Recognition of a cyanobacterial resolvase by an antibody Fv

An arginine projects from a helix of this Cyanobacteriota resolvase, flanked in sequence by two tyrosines, and both chains of the starting antibody Fv reach toward it. All structures and binding effects described here are model predictions, and experiments might show otherwise.

The target sequence, possibly a single domain, is: MGTAEDIGALLSVDAVQKYLNRSRASVYRYANTDPGNLNPPYNPTKLNPEVRRDKDEPLEFRPQEVRRFAEEILGLHPTIQVQPPEETITHDLMRQILQEMRAIRLLLEKREGGE

The starting Fv, numbered sequentially along each chain, is: VH: QVQLPESGPRLVKPSETLSLTCSVSGESISNNNYDWTWIRQHPGKGLEWIGNISSSGGTDYSPSLKTRLTISIDTSKNQFYLRLNSATAADTAVYYCARLSLERDKETGYYFIMSVWGQGTTVTVSS VL: DIVMTQSPLSLPVTPGEPASISCRSSQSLSDGLGYIMLDWYLQKPGQSPQLLIYLVSNRASGVPDRFSGSGSGTYFTLKISRVEAEDVGVYYCMQSEFIHETFGQGTKVEIK

The predicted pose of the binder on its target:
Amino acid sequence: MGTAEDIGALLSVDAVQKYLNRSRASVYRYANTDPGNLNPPYNPTKLNPEVRRDKDEPLEFRPQEVRRFAEEILGLHPTIQVQPPEETITHDLMRQILQEMRAIRLLLEKREGGE
Amino acid sequence: QVQLPESGPRLVKPSETLSLTCSVSGESISNNNYDWTWIRQHPGKGLEWIGNISSSGGTDYSPSLKTRLTISIDTSKNQFYLRLNSATAADTAVYYCARLSLERDKETGYYFIMSVWGQGTTVTVSS
Amino acid sequence: DIVMTQSPLSLPVTPGEPASISCRSSQSLSDGLGYIMLDWYLQKPGQSPQLLIYLVSNRASGVPDRFSGSGSGTYFTLKISRVEAEDVGVYYCMQSEFIHETFGQGTKVEIK
């Protein structure tokens, strides 16, 4: 049993997809599920869902387990929930870098071509 | 019918970047039930998994290649890409793209198969 | 990563006779209670690999019933009850139970 936050903040597959930046297929592939055993024993190499009553219940995950899997298995660092998607921030930074590099290149070209 | 032709330069010089494109036709690359896969086959050897990418851009890489490897996706072009930096002769292989499909069956639950393969493209790394 | 080891690596056969290929995983792929993410692929000469068997024992669409798969734990077998000339090629087992898919080395089946 985790903390009260872990119990009250279970993540759906959709939420895990967004947290991990992965497809629905990937999340199901990571998940510790087994058609012959509804609730398989904990497996540290997989993403371990919460116990289900039957196989038609949706998979749900503790936030701590999703963080563990992201860090230990995928080598990721969790993003801040309130921030823009990390991909968007990265694109903004890359755009700024490219703009600076273009400006430098233009200055170098002027120095060589016209002096 | 779904097809996955691979394309890109067939000859790469050592230390340069190996770059390939997989063009997906007959299916949307954005389908959440699929991941998109690169696999290679060295001369006279077996198949080696390189990595997977989801439509959202998330990747899983072979640990042996991870430091040199970038897989990317462009959903507007229905294509995904392989870049392998600092190529060596050991990277000479036939490169395949493939679709990793999430399948569901009431009896068996979920399982994954490489349901569609490209025709393969040979890349030679030599000076 | 899980290492998949196939035996034999080369299998010359006479048409009409049975053939058997084994695949061993470095770790158990199953606790013995459920379906195992172990598949077999066939790469015919000059072609891309194609799915033959999924989940140990299920034939893919269009695969003849002379092909069968079995196994559990760390040991798996593909059998061809009567080899035909069109069955030549390289057979691969593959595990997808873990996130880093791995193939066996392949078994080349060829006519004697």
């Amino acid at each position: 049993m985790g903390t009260a936050e872990d119990i009250g903040a279970l993540l759906s597959v959709d939420a895990v997809q967004k947290y991990l930046n992965r497809s629905r297929a990937s999340v199901y592939r990571y998940a510790n599920t087994d058609p012959g055993n509804l609730n398989p024993p904990y497996n540290p190499t997989k993403l371990n869902p919460e116990v289900r009553r039957d196989k038609d219940e949706p998979l749900e995950f503790r936030p701590q387990e999703v963080r563990r899997f992201a860090e230990e298995i995928l080598g990721l660092h969790p993003t801040i929930q309130v921030q823009p998607p990390e991909e968007t921030i990265t694109h903004d930074l890359m755009r700024q870098i490219l703009q600076e590099m273009r400006a430098i290149r233009l200055l170098l070209e002027k120095r060589e071509g016209g002096e | 019918q779904v097809q996955l032709p691979e394309s890109g330069p067939r000859l790469v010089k050592p230390s340069e970047t190996l770059s390939l494109t997989c063009s997906v036709s007959g299916e949307s690359i954005s389908n959440n039930n699929y991941d998109w896969t690169w696999i290679r086959q060295h001369p006279g050897k077996g198949l080696e998994w390189i990595g997977n990418i989801s439509s959202s851009g998330g990747t899983d890489y072979s640990p042996s290649l991870k430091t040199r490897l970038t897989i990317s996706i462009d959903t507007s072009k229905n294509q995904f890409y392989l870049r392998l930096n600092s190529a060596t002769a050991a990277d000479t292989a036939v490169y395949y793209c493939a679709r990793l499909s999430l399948e569901r069956d009431k009896e068996t639950g979920y399982y994954f198969i490489m349901s569609v393969w490209g025709q393969g493209t040979t890349v030679t790394v030599s000076s | 990563d899980i290492v998949m080891t196939q035996s034999p690596l080369s299998l010359p056969v006479t048409p009409g006779e049975p053939a058997s290929i084994s695949c061993r995983s470095s770790q158990s792929l199953s606790d013995g209670l459920g379906y195992i993410m172990l598949d077999w692929y066939l790469q015919k000469p000059g072609q891309s690999p194609q799915l033959l068997i999924y989940l140990v024992s299920n034939r893919a669409s269009g695969v003849p019933d002379r092909f069968s798969g079995s196994g559990s734990g760390t040991y798996f077998t593909l059998k061809i009850s009567r080899v035909e000339a069109e069955d030549v090629g390289v057979y691969y087992c593959m595990q997808s139970e873990f996130i880093h898919e791995t193939f066996g080395q392949g078994t080349k089946v060829e006519i004697k």

That arginine, target R29, forms salt bridges with heavy-chain D60 and light-chain E101. Each mutant is built on and compared with the template, the best design so far.

The first mutant is light-chain D31N/I99Y. D31 has no stable partner, while I99 lies against target Y30 and I73 and hydrogen-bonds through its backbone to R29. Predicted binding is essentially unchanged, and the template stays. The tyrosine extends to target L74 but loses the backbone bond, so gain and loss may cancel.

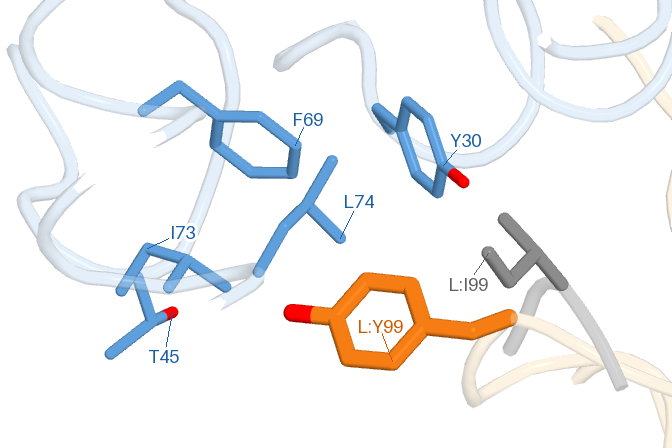
Light-chain I99Y near target Y30, I73 and L74, with the old binder overlaid on the new pose, the old side chain gray, the new orange and target residues blue. The close-ups each come from a single predicted structure, whose polar contacts are dashed; the text counts only contacts that most of the models share.

Heavy-chain G58A/Y110L alters a glycine bonded backbone to backbone with target N21 and a tyrosine resting on target Y28. The mutant greatly underperforms in silico. No reliable pose emerges, so crowding at the glycine and loss of the aromatic ring both remain possible causes.

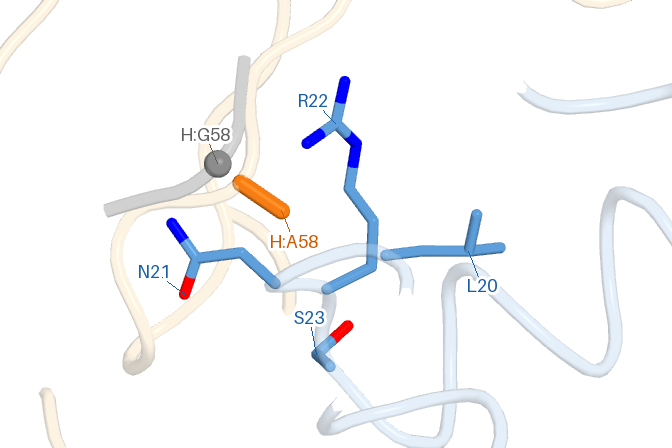
Heavy-chain G58A, overlaid on the template's pose, beside target N21, R22 and S23.

In heavy-chain L102F/R104K, the original leucine contacts target A25 and Y28, and the arginine has no lasting contact. The mutant ties with the template by the score and is set aside. Phenylalanine also reaches target R24, suggesting spare room that offers little reward for filling it.

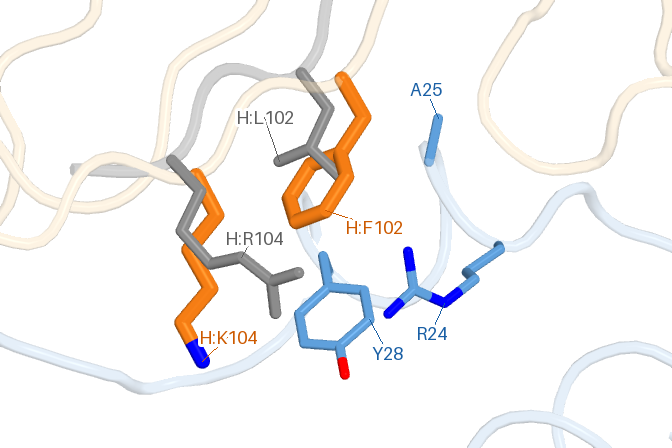
Heavy-chain L102F/R104K with target R24, A25 and Y28.

Heavy-chain G109A and light-chain S96G change residues that graze target P35 and R29, respectively. Predicted affinity holds level, and neither swap is kept. The added methyl settles against target D34 and P35, apparently too small a gain to matter.

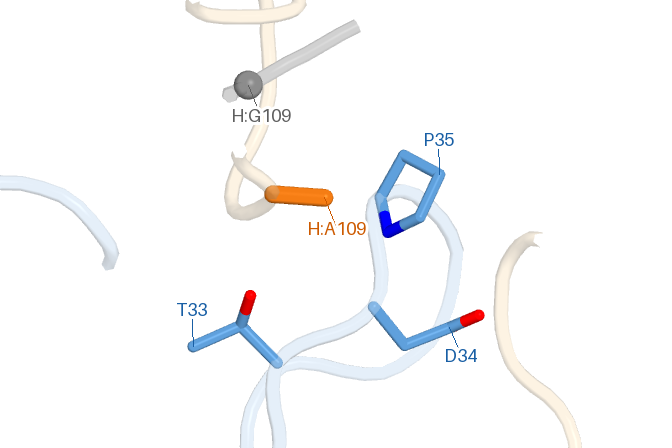
Heavy-chain G109A beside target T33, D34 and P35.

Heavy-chain N52W and light-chain E101W replace an asparagine that brushes target R29 and the glutamate paired with it. The result is a poorer predicted binder. Its pose is uncertain, though two tryptophans may be too bulky around one arginine.

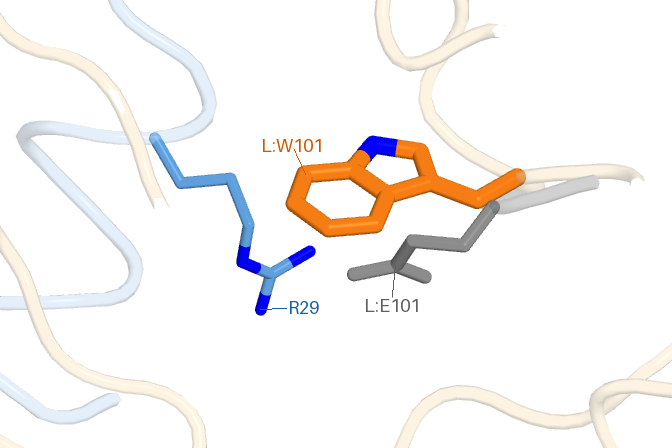
Light-chain E101W with target R29.

Heavy-chain N32K/Y110H changes an asparagine whose backbone bonds to that of target A25, along with the tyrosine on target Y28. Predicted affinity decreases. Without a dependable pose, contacts cannot explain the loss or assign it to either swap.

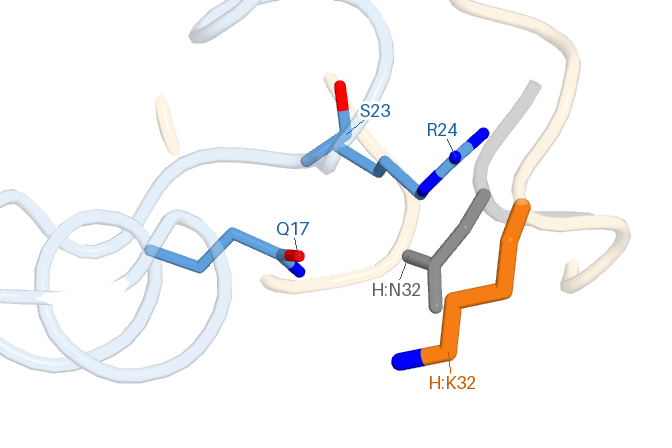
Heavy-chain N32K, overlaid on the template's pose, near target Q17, S23 and R24.

Heavy-chain Y110F revisits that partner of target Y28, joined by light-chain D31V at an unengaged position. The mutant performs about equally in silico, leaving the template in place. Phenylalanine preserves the packing, which suggests that the hydroxyl is dispensable, while valine only skims target N43.

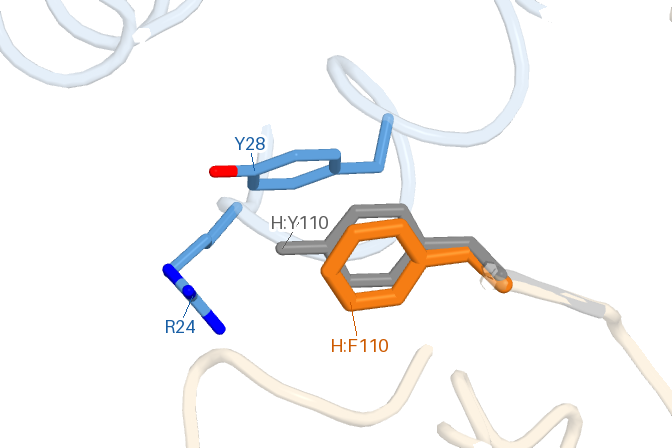
Heavy-chain Y110F with target R24 and Y28.

Heavy-chain L102V shortens the leucine on target A25 and Y28, while light-chain Y35R replaces a tyrosine on target P35. Predicted binding hardly moves, and neither is adopted. Valine retains the leucine's contacts. Arginine adds a hydrogen bond to target T33, perhaps offset by loss of the bond between light-chain I99 and target R29.

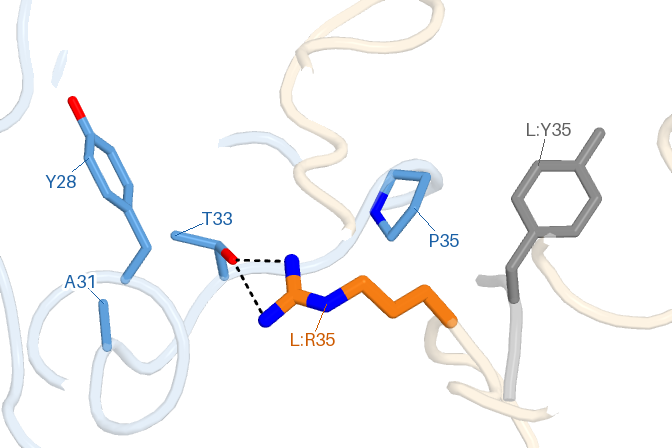
Light-chain Y35R among target Y28, A31, T33 and P35.

Heavy-chain G58Q and light-chain F98Q alter the glycine bonded to target N21 and a phenylalanine lightly touching target R29 and T45. This mutant is far inferior by the score and cannot be placed with confidence. A side chain at heavy-chain 58 may obstruct the backbone's close approach, although the second swap could contribute.

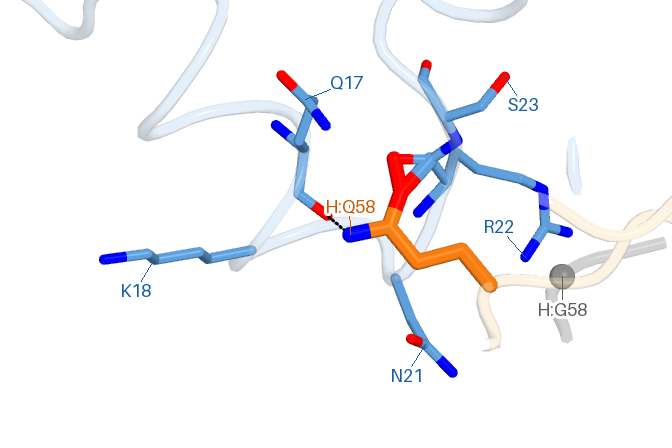
Heavy-chain G58Q near target K18, N21 and R22.

Heavy-chain Y34R/D35A removes a tyrosine that grazes target S23 and A25 and an aspartate hydrogen-bonded to target S23 and S26. Computed affinity is about the same, and the template stands. The Fv docks differently, however, with both new residues just reaching target R24, so the tie says little about the aspartate's worth in the original pose.

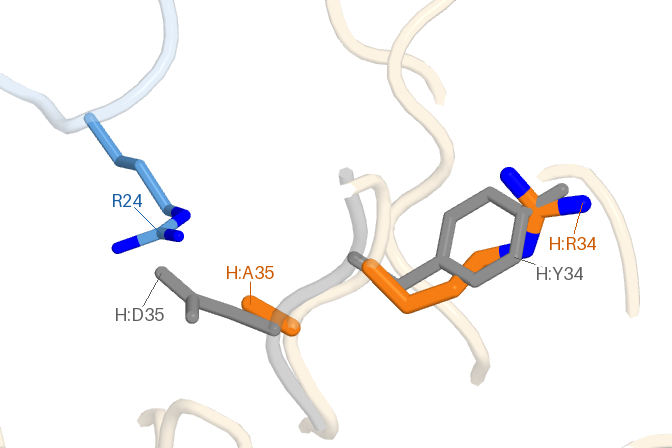
Heavy-chain Y34R/D35A near target R24, with the old binder overlaid on the new pose.

In heavy-chain S54V/D60E, the original serine sits against target R22 and S23, and the aspartate bridges target R22 and R29 while bonding to Y30. The pair is predicted to diminish binding. No trustworthy pose results, but a longer acid or a branched neighbour could plausibly disturb this polar network.

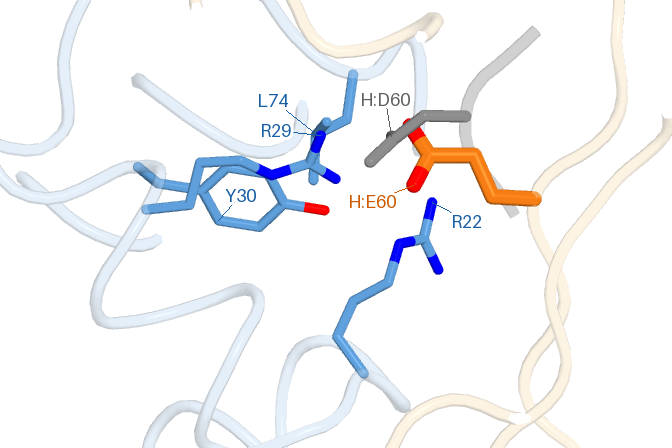
Heavy-chain D60E with target R22, R29 and Y30.

Heavy-chain N32D/G58S changes residues whose backbones bond to target A25 and N21, respectively. It is a comparable predicted binder and is not carried forward. The pose shifts, with the serine bonding to target D14 and the aspartate grazing target R24. Thus no mutant lacking this glycine reliably retains the original arrangement.

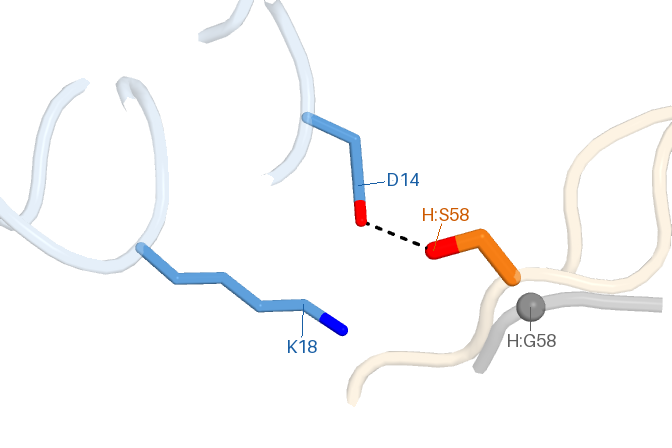
Heavy-chain G58S near target D14 and K18, with the old binder overlaid on the new pose.

Light-chain E97Q/E101F removes the glutamates salt-bridged to target K46 and R29. The mutant outperforms the template in silico and replaces it. Glutamine keeps a backbone bond to target K46, and phenylalanine lies against target R29, although light-chain I99 loses its bond there. An aromatic face suits arginine, and heavy-chain D60 may already supply enough countercharge, but neither swap is tested alone.

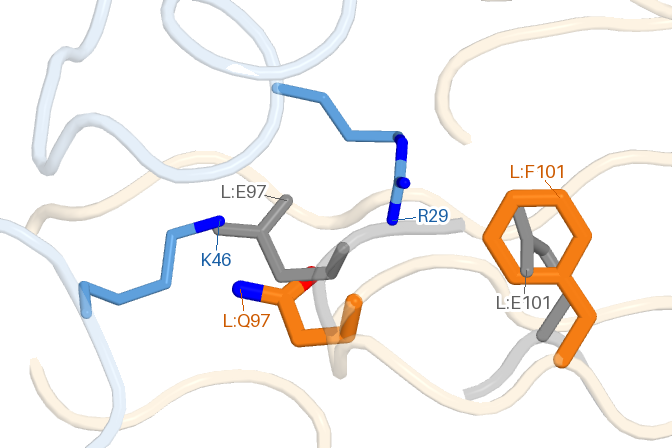
Light-chain E97Q/E101F with target R29 and K46.

Heavy-chain N33G and light-chain Y35L replace an asparagine that, in this template, bonds to target R24 and a tyrosine covering target T33, D34 and P35. Predicted affinity increases greatly, and this mutant becomes the template. The glycine merely brushes target A25, while the leucine rests on target D34. Target N32 now bonds to the backbones of light-chain L33 and L35 and meets light-chain M37. Heavy-chain D35 gains a salt bridge to target R29, while light-chain Q97 releases target K46. Smaller residues may let the loops seat more closely, though the credit cannot be divided.

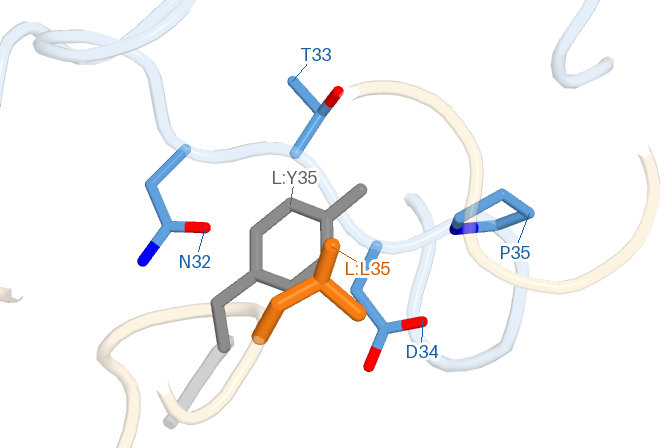
Light-chain Y35L beside target N32, T33, D34 and P35.

Heavy-chain N32S alters a residue now bonded to target Q17, R24 and A25, and light-chain L33R one whose backbone bonds to target N32. The mutant is a far poorer predicted binder. Serine keeps only the backbone bond to target R24, while arginine reaches target A31, P41, N48 and nearby residues. Heavy-chain D35 loses its salt bridge, and heavy-chain S54 and S56 lose bonds to the target backbone, suggesting that the new light-chain contacts come at the heavy chain's expense.

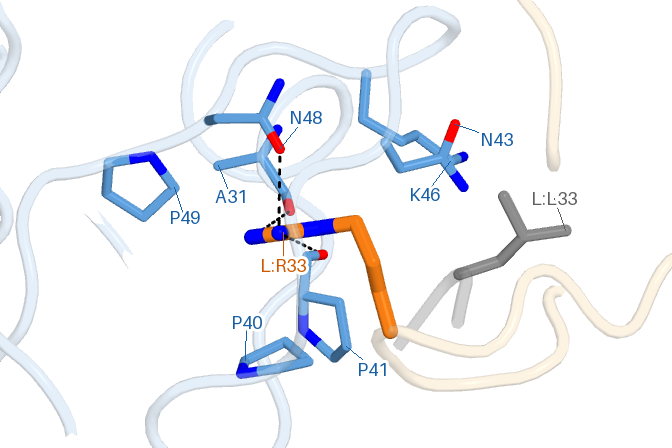
Light-chain L33R among target A31, P41, N43, K46 and N48.

The best design overall carries heavy-chain N33G and light-chain Y35L/E97Q/E101F. It is far superior to the start by the score, and its interface is confidently modelled.

Its sequence is: VH: QVQLPESGPRLVKPSETLSLTCSVSGESISNNGYDWTWIRQHPGKGLEWIGNISSSGGTDYSPSLKTRLTISIDTSKNQFYLRLNSATAADTAVYYCARLSLERDKETGYYFIMSVWGQGTTVTVSS VL: DIVMTQSPLSLPVTPGEPASISCRSSQSLSDGLGLIMLDWYLQKPGQSPQLLIYLVSNRASGVPDRFSGSGSGTYFTLKISRVEAEDVGVYYCMQSQFIHFTFGQGTKVEIK

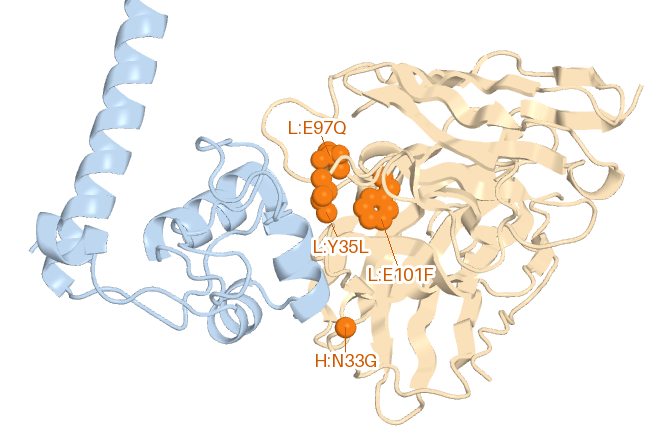
The whole final complex, with the target pale blue, the binder pale orange and side chains that differ from the start as orange spheres.

The predictions favor a binder that surrounds target R29 with short acids at heavy-chain 35 and 60 and hydrophobic side chains at heavy-chain L100 and F112 and light-chain F101. Small polar residues, heavy-chain N32, S54 and S56, hold the target backbone from N21 to A25. Target Y28 accepts tyrosine or phenylalanine at heavy-chain 110 and hydrophobes of various sizes at 102, while light-chain I99 covers target Y30, I73 and L74. Glycine at heavy-chain 33 together with leucine at light-chain 35 is favored, with the light-chain backbone engaging target N32.

Since all swaps come in pairs, the cautions are tentative. The predictions argue against a side chain at heavy-chain 58, paired tryptophans around target R29, enlarging heavy-chain 54 and 60 together, and replacing heavy-chain N32 alongside histidine at heavy-chain 110 or arginine at light-chain 33. Extra contacts at the rim appear worthwhile only when the central polar network survives.